Biochemist: The target is the alpha-ketoglutarate-dependent dioxygenase AlkB from Bacteriovoracaceae: MNFLPKGFIDIITEDGTLQYFEQYSDIKIDDVIEGIKWRNDSITLYGKTFPQPRLTAWYGDPGVKYSYSNIHMQALPWTPVLLKLKTQLENDLNVRFNSVLVNYYRDGNDHMSYHSDDEKELGPNPTIASLSFGETRSFQLKHKFDLEKKTVIIPITDGSLVVMKDELQHFWQHKISKTKKIIGPRVNLTFRMIY

The starting design is a 78-residue minibinder: PTDEEVVFELFLIIGDVDDPAEGEAILRVFTEDELKMMMAAIGRVAPRQYGRAAAEAPKMSPDELRRAVTEASIGMNR

Modelled complex:
């Protein structure tokens, strides 16, 4: 079946494509995170060490590797839940993925700074599927070059999907905002093809 | 680290704070020289917005440096 799921919305259509699918999956967060081997890596700046403001895990096909900020990760074998979600996304989006970065935001203090997914190993115009479960978090995008374009703000709800594709990573940066609200955890599954 | 990496990691460390005092408190772990290096990196990444503050950084006290770095981080993260 080639039809997209109900709730598909085009949110960014210039200088890349961002699509949002509210209620894409009804799997429970506890089932998604069951058995995940969390990393609690650190940031070091000028010799001072800070915990990263999130937990991470890396899963994928045998032999797939990922490196950032001097952190080197080798993919762990897909869990049954992660593999099911990968297959569903590949069929619905007509793309292939060989990896998933799992990001766990424990509470409102966990966050991610503005960045683009522009590592060379992703190729020039990656299609990225970002599936989230648990607490709603503010996902924000700003244009790198056109200051007249307004910041795009998306409340990423439980079970929702963000698809980023075309030139998006060249022209936009994205972040997960910190909040002082007392909120529960969120897990994000970022499916990518690593070449 | 590159200037962009300094700015990116600074945003991770400080986060989206609305209260400058929280950012300034976090920055107390850094030496005066390290704060000057941060301000210089910020000035090179955003020269129109922060080039003047970066040029003034060598004359700033540690408290002034922490405030300047915090304000730049907040402003760039908007």
């Amino acid at each position: 079946m080639n039809f997209l799921p109900k709730g598909f919305i085009d949110i960014i259509t210039e200088d890349g494509t961002l699509q949002y699918f509210e209620q894409y999956s009804d799997i429970k967060i506890d089932d998604v995170i069951e058995g995940i081997k969390w990393r609690n890596d650190s940031i070091t700046l000028y010799g001072k060490t800070f915990p990263q403001p999130r937990l991470t895990a890396w899963y994928g096909d045998p032999g797939v590797k990922y490196s950032y900020s001097n952190i080197h990760m080798q993919a762990l074998p897909w869990t049954p839940v992660l593999l099911k979600l990968k297959t569903q996304l590949e069929n619905d989006l007509n793309v292939r993925f060989n990896s998933v970065l799992v990001n766990y935001y424990r509470d409102g203090n966990d966050h991610m700074s503005y960045h683009s997914d522009d590592e060379k190993e992703l190729g020039p115009n990656p299609t990225i599927a970002s599936l989230s479960f648990g607490e709603t978090r503010s996902f924000q995008l700003k244009h790198k070059f056109d200051l007249e374009k307004k910041t795009v703000i998306i409340p990423i709800t439980d079970g929702s999907l963000v698809v980023m594709k075309d030139e998006l990573q060249h022209f936009w940066q994205h972040k997960i905002s910190k909040t002082k609200k007392i909120i529960g955890p969120r897990v994000n599954l970022t499916f990518r093809m690593i070449y | 680290p590159t200037d962009e990496e300094v700015v990116f990691e600074l945003f991770l460390i400080i986060g989206d704070v609305d209260d400058p005092a929280e950012g300034e408190a976090i920055l107390r772990v850094f030496t005066e020289d390290e704060l000057k290096m941060m301000m210089a990196a910020i000035g090179r990444v955003a020269p129109r917005q922060y080039g003047r503050a970066a040029a003034e950084a060598p004359k700033m006290s540690p408290d002034e440096l922490r405030r300047a770095v915090t304000e730049a981080s907040i402003g760039m993260n908007r």

Where do they meet?

Structural biologist: The binder lies against the target's Ile43 to Pro53 stretch, its His111 to His115 loop, and several lysines, including Lys175 and Lys180. All structures and binding effects here are computed rather than measured, and may be mistaken.

Biochemist: Would lysine in place of the binder's Phe11, with phenylalanine in place of Glu22, make binding worse or better?

Structural biologist: Far worse, by prediction, and no reliable pose emerges. Phe11, in the first helix, only grazes the target's His111 and Ser113, but Glu22, in the second, forms a salt bridge with its Lys180. Losing that charge pair is a plausible cause.

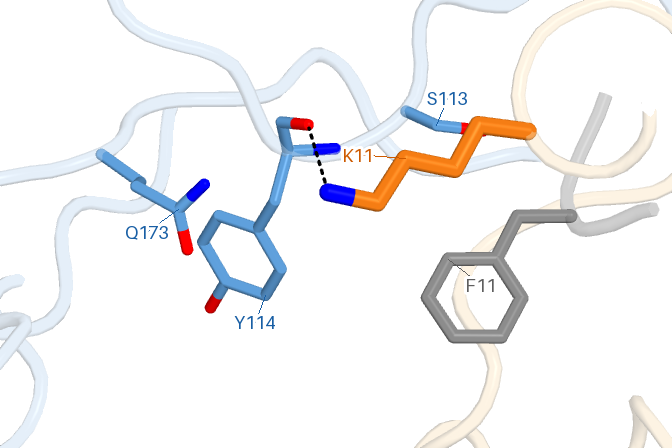
Lysine in place of Phe11 near the target's Ser113 and Tyr114, with the old side chain gray, the new one orange and target residues blue. Only one of the repeated predictions is pictured each time, with dashes for its possible hydrogen bonds; the text counts only contacts that most of the models share.

Biochemist: With phenylalanine in place of Leu12 and threonine in place of Val29, does the binder hold on as well?

Structural biologist: No, its predicted hold is weaker. Leu12 rests against the target's Ile43, Pro53, Met112 and Ser113, and its backbone hydrogen-bonds to His111 and Ser113. Phe12 shifts toward Pro51 and Gln52 and loses those bonds, perhaps because the ring is too bulky. In the second helix, Thr29 also gives up most of valine's packing against the target's Lys48 and Phe50.

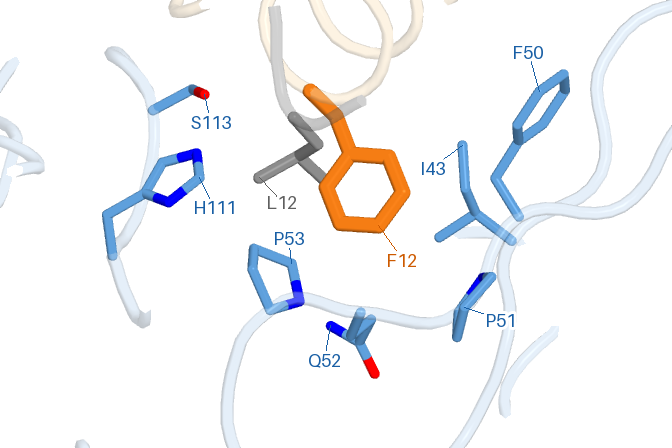
Phenylalanine in place of Leu12, with the target's Ile43, Pro53, His111 and Ser113.

Biochemist: True or false: glycine in place of Val6, tryptophan in place of Leu12 and valine in place of Met37 loosen binding.

Structural biologist: True, and greatly, in a prediction that finds no dependable pose. Glycine removes the side chain touching the target's Leu45 and Tyr46, valine shortens a third-helix contact with Tyr46, and tryptophan may crowd position 12.

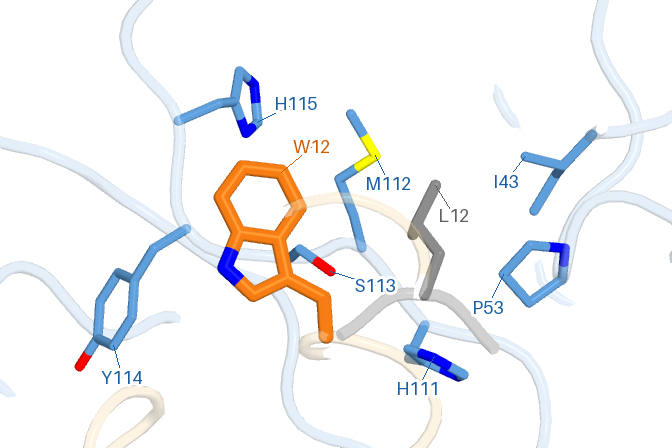
Tryptophan in place of Leu12, overlaid on the earlier pose near the target's Ile43, Pro53 and Ser113.

Biochemist: Given aspartate in place of Glu9, isoleucine in place of Val17 and lysine in place of Arg48, would the binder grip more firmly?

Structural biologist: No, less firmly in the model. Asp9 keeps the target's Ile43 and adds Leu45 and a hydrogen bond to Ser69, while the other two new residues make no lasting contact. However, the binder's Val6 leaves the target's Tyr46, and Leu12 loses its bond to His111, which may outweigh the gains.

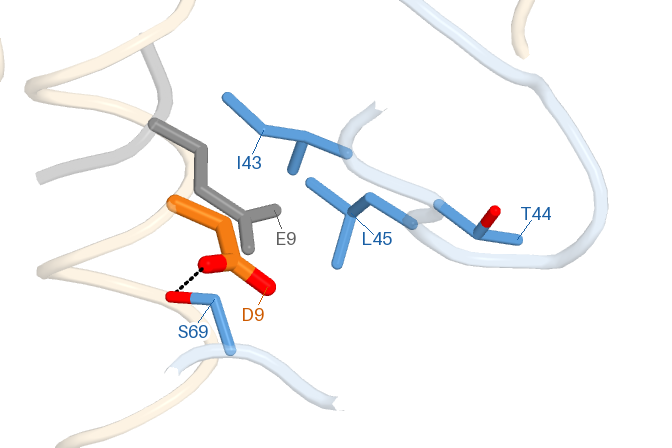
Aspartate in place of Glu9, with the target's Ile43, Leu45 and Ser69.

Biochemist: How would isoleucine in place of Leu10 and tyrosine in place of Ile13 change engagement?

Structural biologist: They weaken predicted engagement sharply, leaving the pose unresolved. Leu10 only brushes the target's Leu45, whereas Ile13 nestles against Leu45 and Phe50. That greasy patch may have no room for tyrosine.

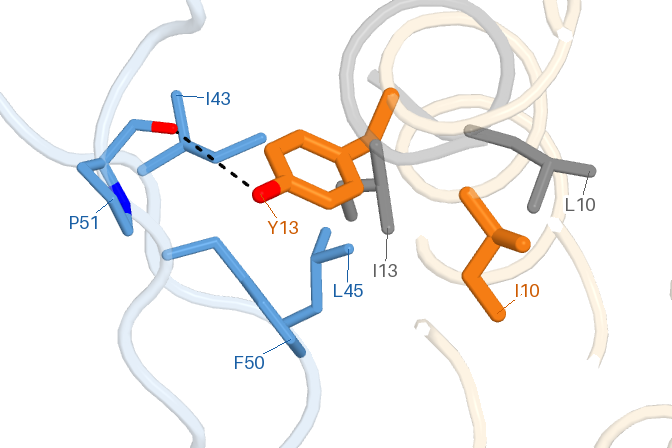
Tyrosine in place of Ile13 and isoleucine in place of Leu10, near the target's Leu45 and Phe50.

Biochemist: Is binding worse or better with serine in place of Asp16 and tyrosine in place of Glu22?

Structural biologist: Much worse, as computed, with no trustworthy pose. Asp16, in a loop, pairs with the target's Lys175 and hydrogen-bonds to the Lys178 backbone. Neutralizing both acids probably strips away the salt bridges to Lys175 and Lys180.

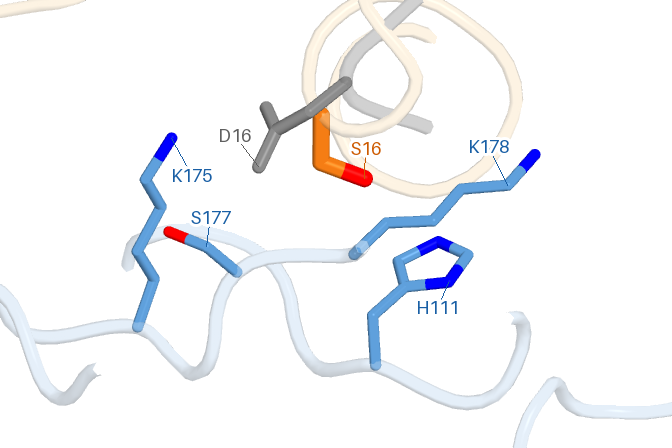
Serine in place of Asp16, overlaid on the earlier pose near the target's Lys175 and Lys178.

Biochemist: Does a variant with phenylalanine in place of both Glu9 and Ile13, and glutamine in place of Asp16, hold on as well?

Structural biologist: No, it is expected to hold far less well, and cannot be placed reliably. Two rings replace side chains that lie against the target's Ile43, Leu45 and Phe50, and glutamine offers Lys175 no charge. Any of these could be responsible.

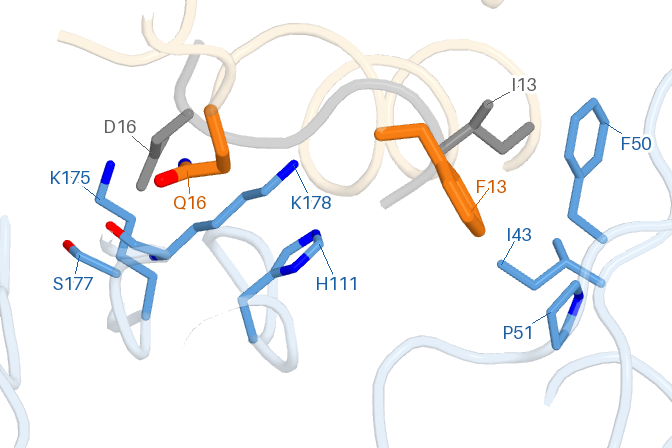
Phenylalanine in place of Ile13 and glutamine in place of Asp16, overlaid on the earlier pose near the target's Phe50 and Lys175.

Biochemist: True or false: arginine in place of Val6, with lysine in place of both Asp16 and Glu34, binds less tightly than the incumbent.

Structural biologist: True, far less tightly by prediction, with no settled pose. Glu34, in the third helix, touches the target's Tyr46 and pairs with its Lys48. Two salt bridges thus become likely repulsions, while arginine brings charge to a hydrophobic contact.

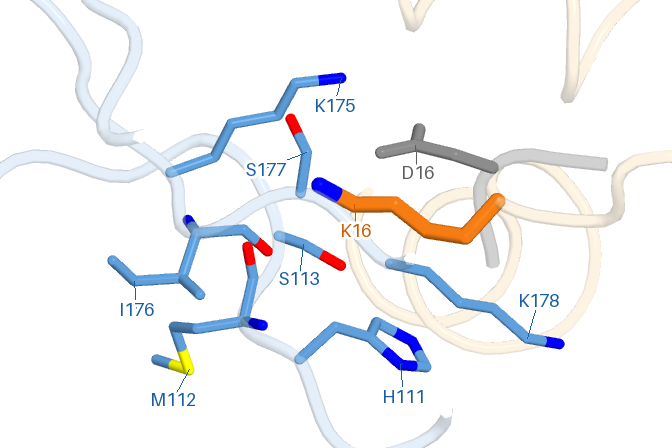
Lysine in place of Asp16, overlaid on the earlier pose near the target's Lys175 and Lys178.

Biochemist: Would lysine in place of Glu9, tyrosine in place of Phe11 and glutamine in place of Met38 give a firmer hold?

Structural biologist: No, the modelled hold is looser. Each gains something on the target: Lys9 hydrogen-bonds to the Thr44 backbone, Tyr11 leans on Ser113 and Tyr114, and Gln38, in the third helix, hydrogen-bonds to Tyr46. But the binder's Phe8 leaves the target's Met112 and Ser113, and Val6 leaves Tyr46, suggesting that the first helix sits less well.

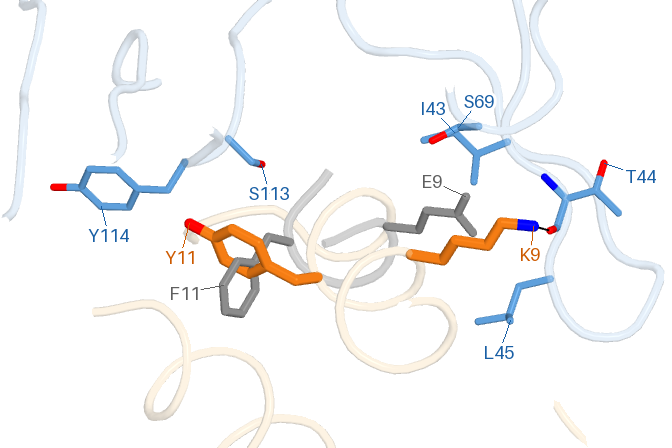
Lysine in place of Glu9 and tyrosine in place of Phe11, with the target's Thr44, Ser113 and Tyr114.

Biochemist: How would serine in place of Phe8, glycine in place of Phe11 and tryptophan in place of Glu34 affect engagement?

Structural biologist: Predicted engagement falls steeply, and no pose is convincing. Serine cannot match Phe8's coverage of the target's Met112, Ser113 and His115, glycine may destabilize the helix, and tryptophan cannot form the salt bridge to Lys48.

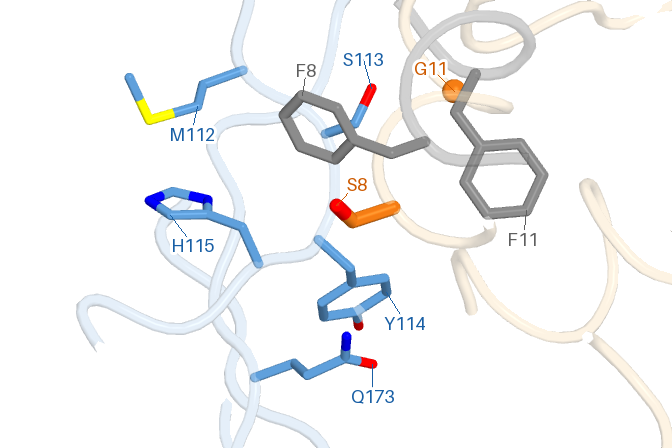
Serine in place of Phe8 and glycine in place of Phe11, near the target's Met112 to His115.

Biochemist: Would lysine in place of Glu9, with leucine in place of both Ile26 and Val29, be worse or better?

Structural biologist: Far worse, the prediction says. Lys9 again reaches the target's Thr44, and both leucines touch its Phe50. Yet position 29 loses the target's Lys48, and the binder's Val6 loses Leu45 and Tyr46. These losses don't obviously explain so large a drop.

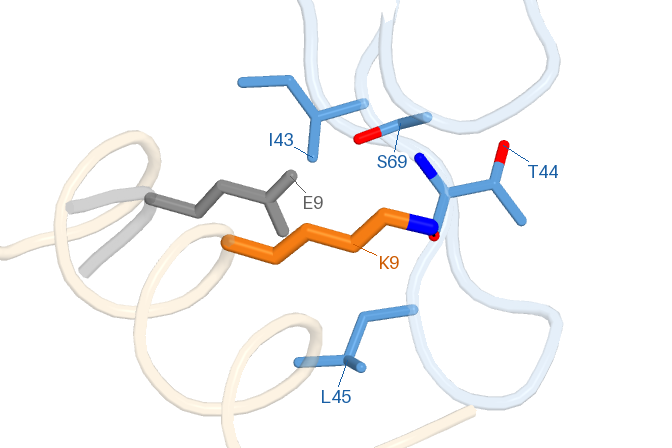
Lysine in place of Glu9, with the target's Ile43, Thr44 and Leu45.

Biochemist: With glutamine in place of Glu9, tryptophan in place of Phe11 and valine in place of Met37, is the hold preserved?

Structural biologist: No, the computed hold is much weaker. Gln9 adds the target's Leu45 and Trp11 settles against Ser113, but Val37 scarcely reaches Tyr46. The binder's Val6 again loses Leu45 and Tyr46, and Phe8 loses Met112, so the new contacts seem to displace existing ones.

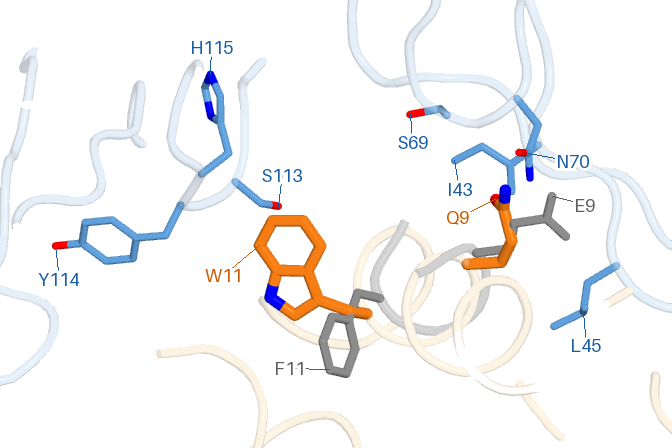
Glutamine in place of Glu9 and tryptophan in place of Phe11 near the target's Leu45 and Ser113, with the old binder overlaid on the new pose.

Biochemist: True or false: asparagine in place of both Ile13 and Asp16, with glutamine in place of Glu22, loosens binding.

Structural biologist: True, by a wide predicted margin, with no credible pose. The amides at 16 and 22 keep the acids' shapes but lack charge for the target's lysines. Asn13 also puts a polar group against its Leu45 and Phe50, so charge may not be the whole story.

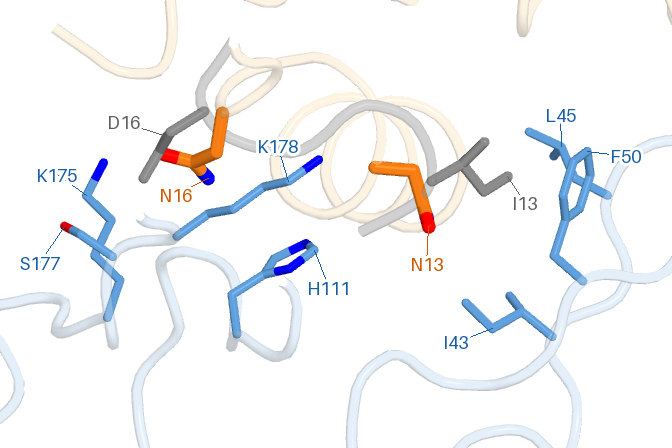
Asparagine in place of both Ile13 and Asp16, overlaid on the earlier pose near the target's Leu45, Phe50 and Lys175.

Biochemist: Given arginine in place of Phe8 and glutamate in place of both Leu12 and Met37, would the binder grip more firmly?

Structural biologist: Yes, more firmly by prediction, and this variant replaces the starting design as incumbent. Glu12 keeps leucine's contacts with the target's Ile43, Pro53 and Ser113, along with hydrogen bonds to His111 and Ser113, and adds a salt bridge to Arg54. Arg8 trades the target's Met112 to His115 stretch for Tyr68, and Glu37 still touches Tyr46. The new charge pair is an attractive explanation, but no variant isolates it.

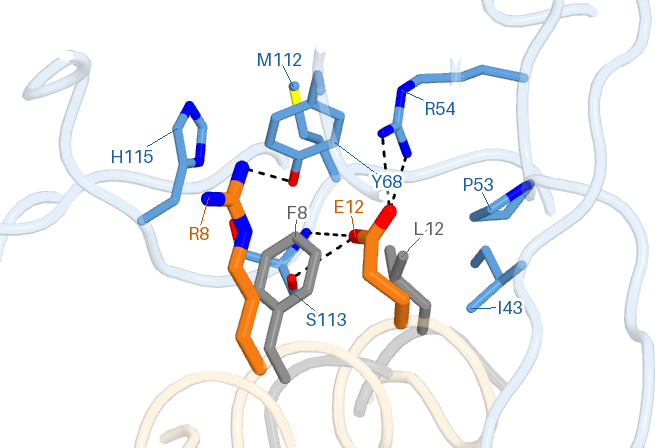
Glutamate in place of Leu12 and arginine in place of Phe8, with the target's Arg54, Tyr68 and Ser113.

Biochemist: How would aspartate in place of Val17 and isoleucine in place of Met38 change that incumbent's engagement?

Structural biologist: They strengthen predicted engagement, and both mutations are kept. Val17, in the loop, has no lasting contact, whereas Asp17 lies against the target's Lys178. The binder's Asp19 also gains a salt bridge to Lys180, and Ile38 preserves the contact with Tyr46. A more acidic loop plausibly suits these lysines, though isoleucine may contribute.

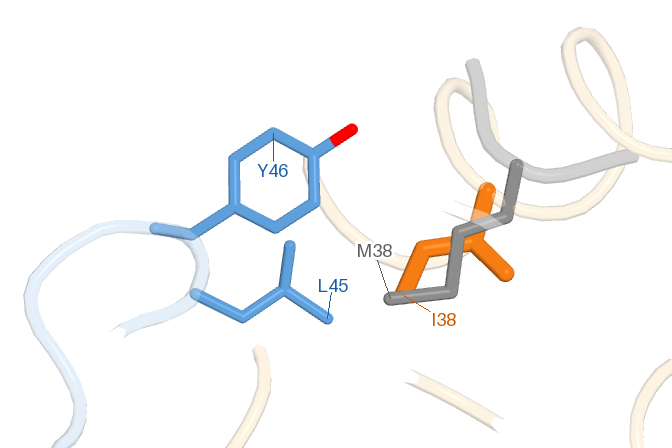
Isoleucine in place of Met38, with the target's Leu45 and Tyr46.

Biochemist: Which design is best overall?

Structural biologist: That one, carrying Arg8, Glu12, Asp17, Glu37 and Ile38. It is predicted to bind better than the start, with a confidently modelled interface: PTDEEVVRELFEIIGDDDDPAEGEAILRVFTEDELKEIMAAIGRVAPRQYGRAAAEAPKMSPDELRRAVTEASIGMNR

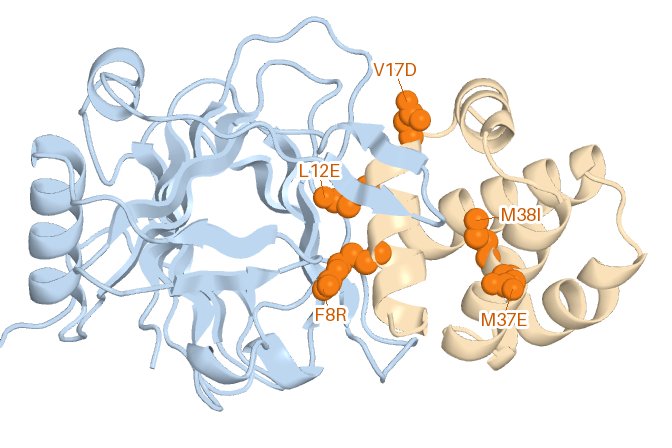
The final complex, with the target pale blue, the binder pale orange and side chains that differ from the start as orange spheres.

Biochemist: So what does this target want?

Structural biologist: The predictions favor acids facing its basic residues: binder Glu12 at Arg54, Asp16 at Lys175, Asp17, Asp19 and Glu22 around Lys178 and Lys180, and Glu34 at Lys48. They also favor hydrophobic side chains, the binder's Ile13, Val29, Phe30 and Ile38, over the target's patch of Leu45, Tyr46 and Phe50.

They disfavor aromatic rings at binder positions 12 and 13, and removing or reversing the charges at 16, 22 and 34. Every variant that changes Glu9 also fares worse, even when it gains contacts. Since the mutations always come in groups, each single-position preference remains an inference.